# Recognition of a YbjN domain-containing protein by a minibinder

The target was a YbjN domain-containing protein from Myxococcia, possibly a single domain of it.

Target sequence: MPTWTDIRDHARSSYKLAEEHEHGFKVVFEYPGGRLQAVIVTHYHAMGRAWVDFSSACCRVGRLEPTAALQQSFNLAVGSLCLDGDVYVVRHTVLLNEFQLADLELFMHAVARAADQIEQALPMYEPASEPALDAEEELA

Starting binder, 65 residues: MPRTIVVSGFDARKLNEAYRRLQRAYEENGDDDAAIIAYLEYRKALREYILYSFDQAQRLSRERR

The site consisted mostly of strands, mixing nonpolar target residues such as V28, L36 and I40 with histidines and charged groups. The binder laid its N-terminal segment along target V28 to E30 and covered the rest of the site with two helices.

Every structure and effect described here was predicted, and none was measured. Each mutant of the binder was compared with the parent, the best design so far, and its mutations were carried forward only where stated.

## 1. Mutant N16Q/L46D

N16Q with L46D seemed, in the prediction, to hurt binding severely. In the parent, N16 in helix 1 grazed target H21 and E22, and L46 in helix 2 rested on target T42. The mutant could not be placed reliably on the target. Partly burying a carboxylate at position 46 was a plausible cause, but neither mutation was tested alone.

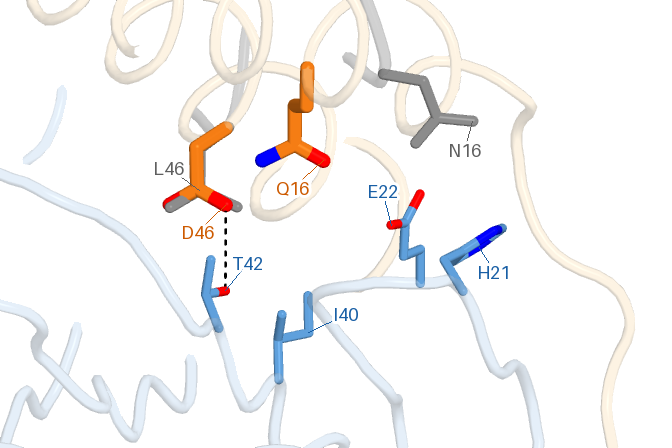
L46D and N16Q, with old side chains in gray, new ones in orange, and target H21, E22, I40 and T42 in blue. Throughout, dashed lines are the polar contacts of just the one model drawn; the text counts only contacts that most of the models share.

## 2. Mutant R64E

The model suggested that R64E left affinity about where it was. At the end of helix 2, arginine had paired with target E30 and leaned on target L36, whereas glutamate found no lasting partner. The binder's N-terminus also lost some packing. These peripheral contacts were apparently dispensable.

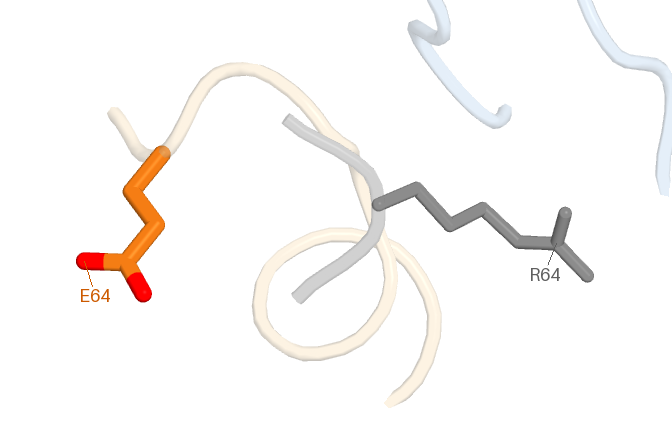
R64E, with the old binder laid onto the new pose and no target residue near enough to draw.

## 3. Mutant V6E/R20P

V6E/R20P behaved in the computation as a compromised binder. V6, in the N-terminal segment, had packed against target K16, which glutamate only brushed. Proline removed R20's salt bridge to target E22, and binder D31 lost its hydrogen bonds to the target backbone, although some new packing appeared elsewhere. Proline may have distorted helix 1, but either mutation could have been responsible.

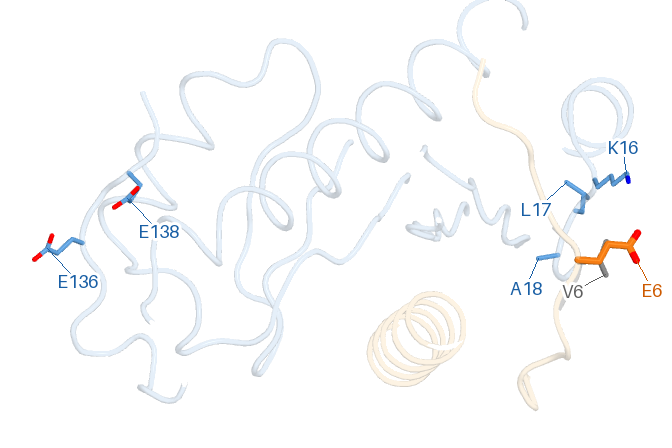
V6E with target K16, L17, A18, E136 and E138.

## 4. Mutant Q58P

On computed evidence, Q58P appeared to hurt binding greatly. The glutamine's hydrogen bond to target E119 vanished, and distant contacts at binder R20 and D31 suffered too. Proline cannot donate a backbone hydrogen bond, so the damage probably extended to the shape of helix 2.

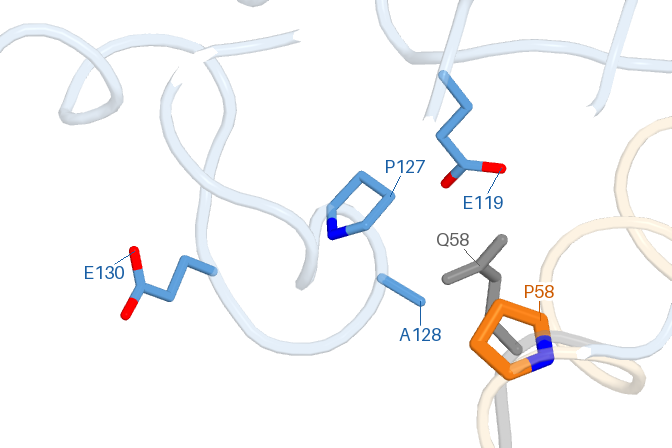
Q58P with target E119, P127, A128 and E130.

## 5. Mutant Y26H/A57I

Y26H and A57I together made predicted binding scarcely different. In helix 1, histidine kept the tyrosine's contact with target H45 but not G48. In helix 2, isoleucine reached beyond the alanine's partner, target L36, to V28 and A38. Gains and losses may have cancelled, or each may have mattered little.

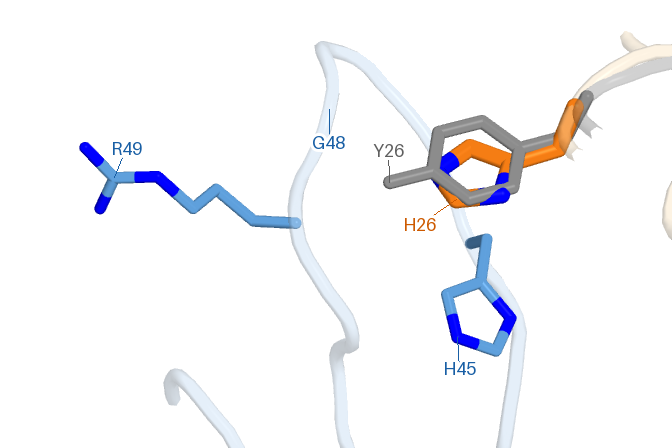
Y26H with target H45, G48 and R49.

## 6. Mutant Y19W

Y19W probably improved binding, according to the model, and this mutant became the parent. The tyrosine in helix 1 had lain against target H23 and Y44. Tryptophan covered target E22, H23 and H43 and hydrogen-bonded to the H43 backbone. Its indole, a broad ring system with an NH donor, seemingly suited this patch in both respects. Elsewhere, binder Y42 gained a hydrogen bond to target T42, binder Y49 reached target H23, and binder L46 lost its packing.

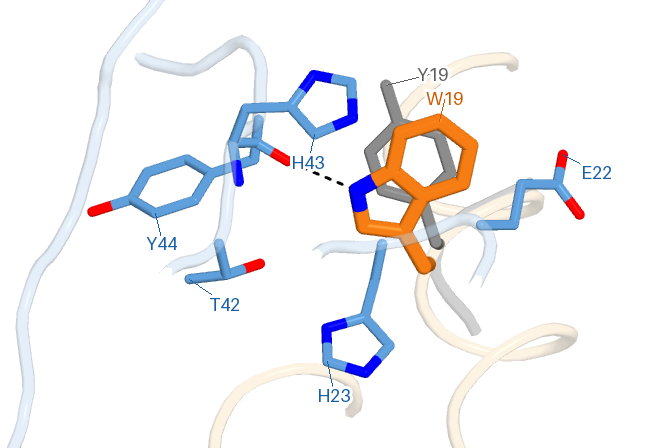
Y19W with target E22, H23, T42, H43 and Y44.

## 7. Mutant R3K

R3K seemed not to matter for predicted binding. Lysine lost the arginine's salt bridge to target E30 but kept the hydrogen bond between their backbones. The N-terminal segment may therefore have relied more on backbone pairing than on this charge pair.

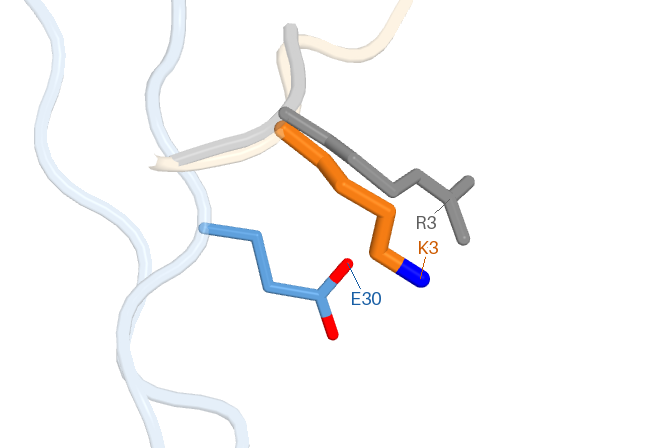
R3K with target E30.

## 8. Mutant R47N

The model indicated that R47N left affinity essentially unchanged. This helix 2 arginine had touched target D84 and G85 and formed a salt bridge with D84. Asparagine still contacted the aspartate and hydrogen-bonded to it, so a neutral donor appeared sufficient.

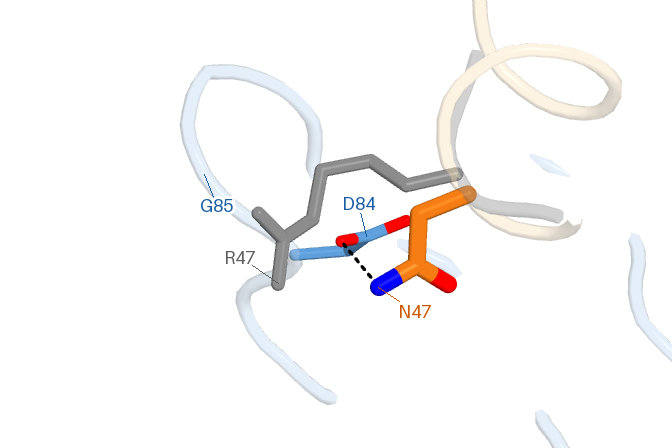
R47N with target D84 and G85.

## 9. Mutant A12G/R20K

A12G/R20K behaved as a near equivalent of the parent in the prediction. Glycine, in the loop before helix 1, gave up most of the alanine's contact with target H21. Lysine lost the arginine's packing on target E22 but preserved the salt bridge, and unlike the earlier proline it was well suited to a helix.

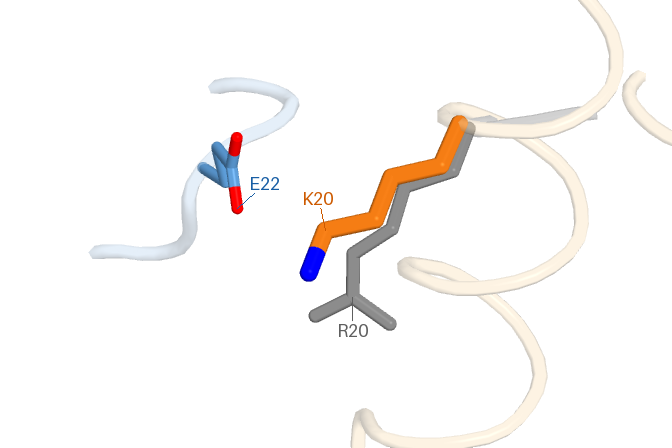
R20K with target E22.

## 10. Mutant S8H

As modelled, S8H looked neutral for binding. Serine and histidine alike only skimmed target E19 from this loop position. Binder T4 and V7 gained contact with target V28, without evident benefit.

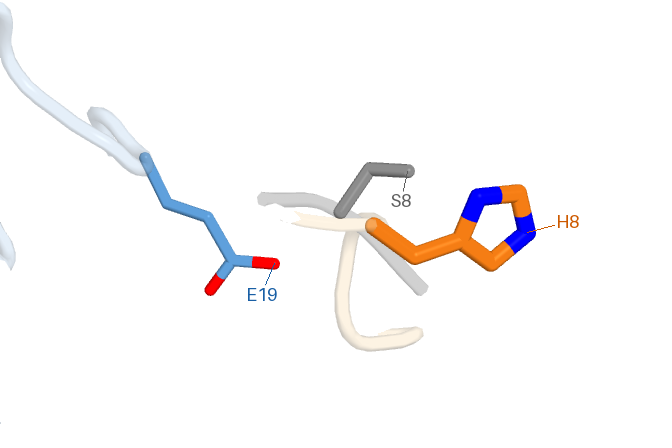
S8H with target E19.

## 11. Mutant S61Q

S61Q made computed binding no different to speak of. Near the end of helix 2, glutamine retained the serine's hydrogen bond to the backbone of target L36 and also packed against that leucine. Binder R64 lost its packing there, so one contact may simply have replaced another.

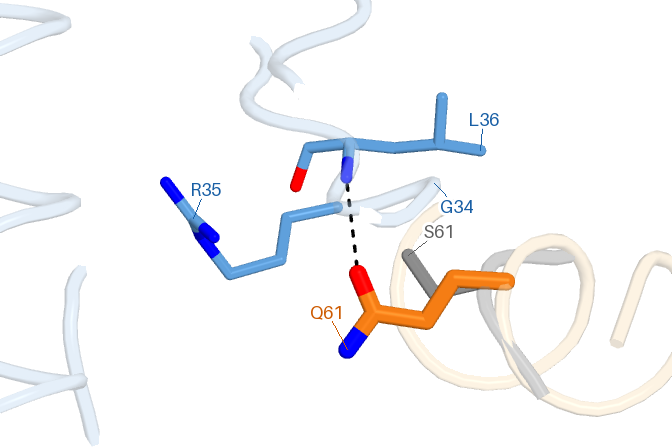
S61Q with target G34, R35 and L36.

## 12. Mutant Q23N

Q23N probably made little difference to binding, by the model's estimate. From helix 1, glutamine had hydrogen-bonded to both the backbone and the side chain of target H45. The shorter amide kept only the backbone bond, suggesting that the other contributed little.

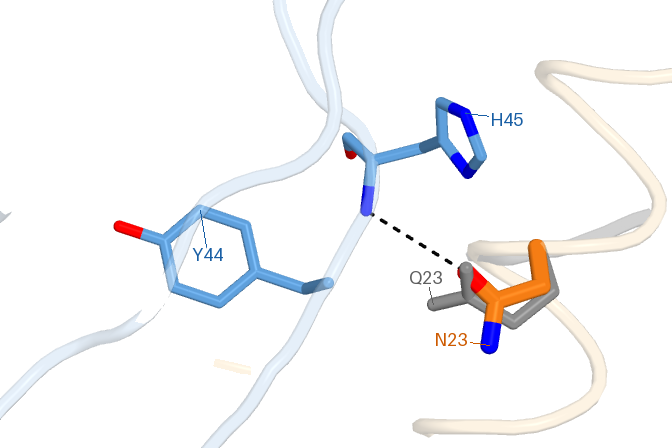
Q23N with target Y44 and H45.

## 13. Mutant R47Y

R47Y seemed to have little bearing on predicted binding. Tyrosine lay on target D84 and G85 as arginine had, exchanging the salt bridge for a hydrogen bond to the backbone of target D86. As with asparagine, a positive charge here appeared unnecessary.

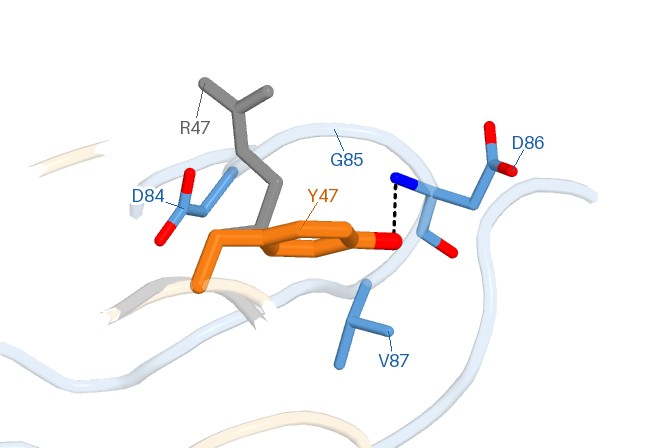
R47Y with target D84, G85, D86 and V87.

## 14. Mutant Q58R

The model suggested that Q58R left affinity near the parent's. Arginine turned the hydrogen bond with target E119 into a salt bridge and added hydrogen bonds to target Q37 and the L36 backbone. Binder R43, meanwhile, lost its salt bridge to target D84. Tolerance of arginine supported the inference that proline had disturbed the helix.

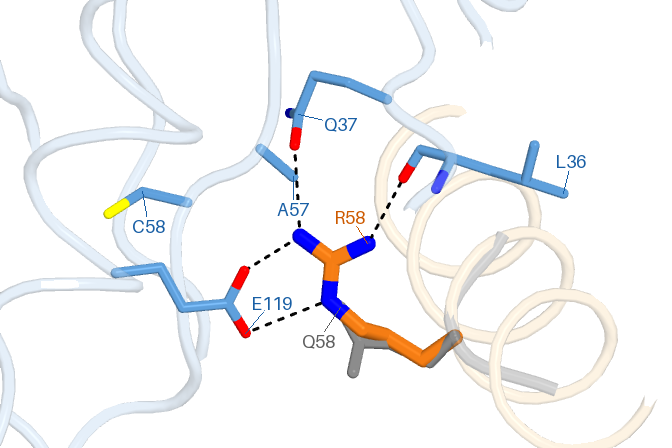
Q58R with target L36, Q37, A57, C58 and E119.

## 15. Mutant F54V

F54V behaved as a poorer binder in the computation. The phenyl ring had extended from helix 2 across target A57, C58 and C59, of which valine reached only A57. Binder S53 also stopped packing against target K26. Reduced nonpolar coverage was the likely cause, perhaps compounded by valine's low helix propensity.

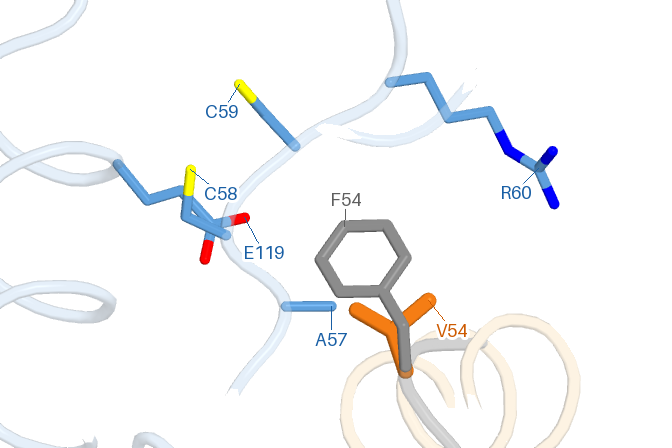
F54V with target A57, C58, C59, R60 and E119.

## 16. Mutant V6I/F54P

In the prediction, V6I with F54P appeared to damage binding heavily. V6 had rested on target K16 and F54 on target A57 to C59, but the mutant yielded no trustworthy complex for comparison. Losing the ring while putting proline into helix 2 seemed a likelier cause than the conservative V6I, although the two were not separated.

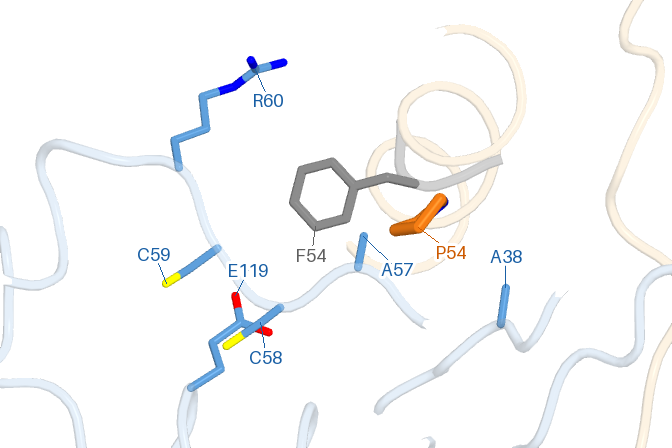
F54P with target A38, A57, C58, C59, R60 and E119.

## 17. Mutant Y42F/Y49W

Y42F and Y49W together made predicted binding stronger, and both helix 2 mutations were kept. Phenylalanine stayed against target Y44 but, lacking a hydroxyl, lost the hydrogen bond to target T42. Tryptophan preserved the hydrogen bond to target E19 and the packing on target E19, H21, H23 and I40, while trading target K26 for F25.

Elsewhere, binder N16 gained a hydrogen bond to target H23, binder R3 packed against target E30, and binder L46 returned to target T42. The larger ring may have filled its site better, but neither mutation could be credited alone.

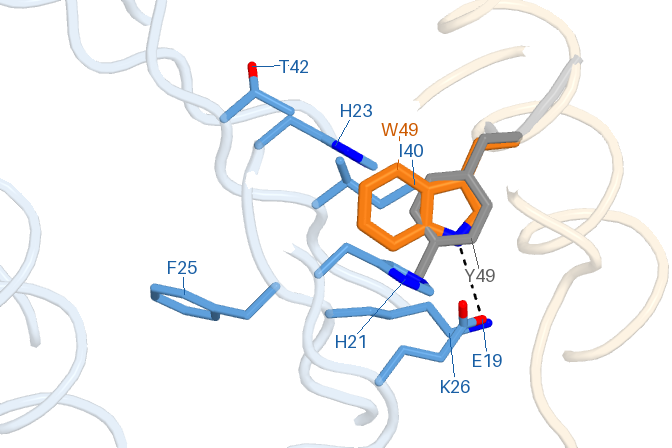
Y49W with target E19, H21, H23, F25, K26, I40 and T42.

## The resulting design

The best design overall carried Y19W, Y42F and Y49W. It was predicted to bind better than the starting binder, with a confidently modelled interface.

Final sequence: MPRTIVVSGFDARKLNEAWRRLQRAYEENGDDDAAIIAYLEFRKALREWILYSFDQAQRLSRERR

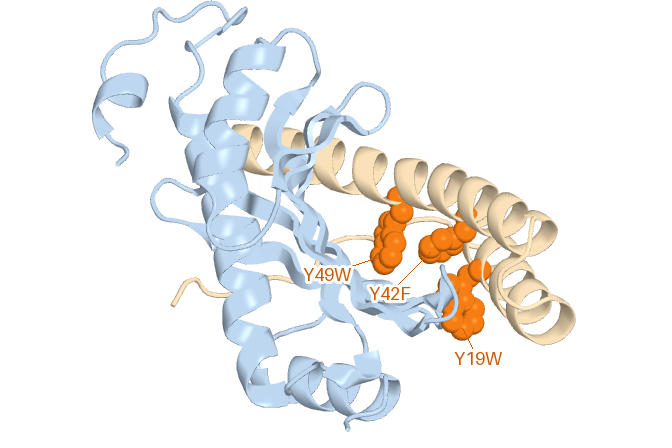
The whole final complex, with the target in pale blue, the binder in pale orange and the side chains that differ from the start as orange spheres.

## What this target wants from a binder

The predictions favored large aromatic side chains at the main packing positions. Tryptophan at binder position 19 combined contact around target H23 and H43 with a hydrogen bond to the target backbone. Tryptophan at 49, near target E19 and I40, was favored jointly with phenylalanine at 42, against target Y44. At 54, phenylalanine was preferred to valine for covering target A57 to C59.

Polar positions were more permissive. Binder positions 3, 23, 47, 58 and 61 accepted replacements that kept some hydrogen bonding, the salt bridges at 3, 47 and 64 were individually dispensable, and extra polar contacts at 58 brought no clear gain.

The predictions disfavored shrinking F54 and placing proline in the helices, shown directly at 58 and only in double mutants at 20 and 54. They also argued for caution over a negative charge at binder position 46, though that too was tested only alongside another mutation.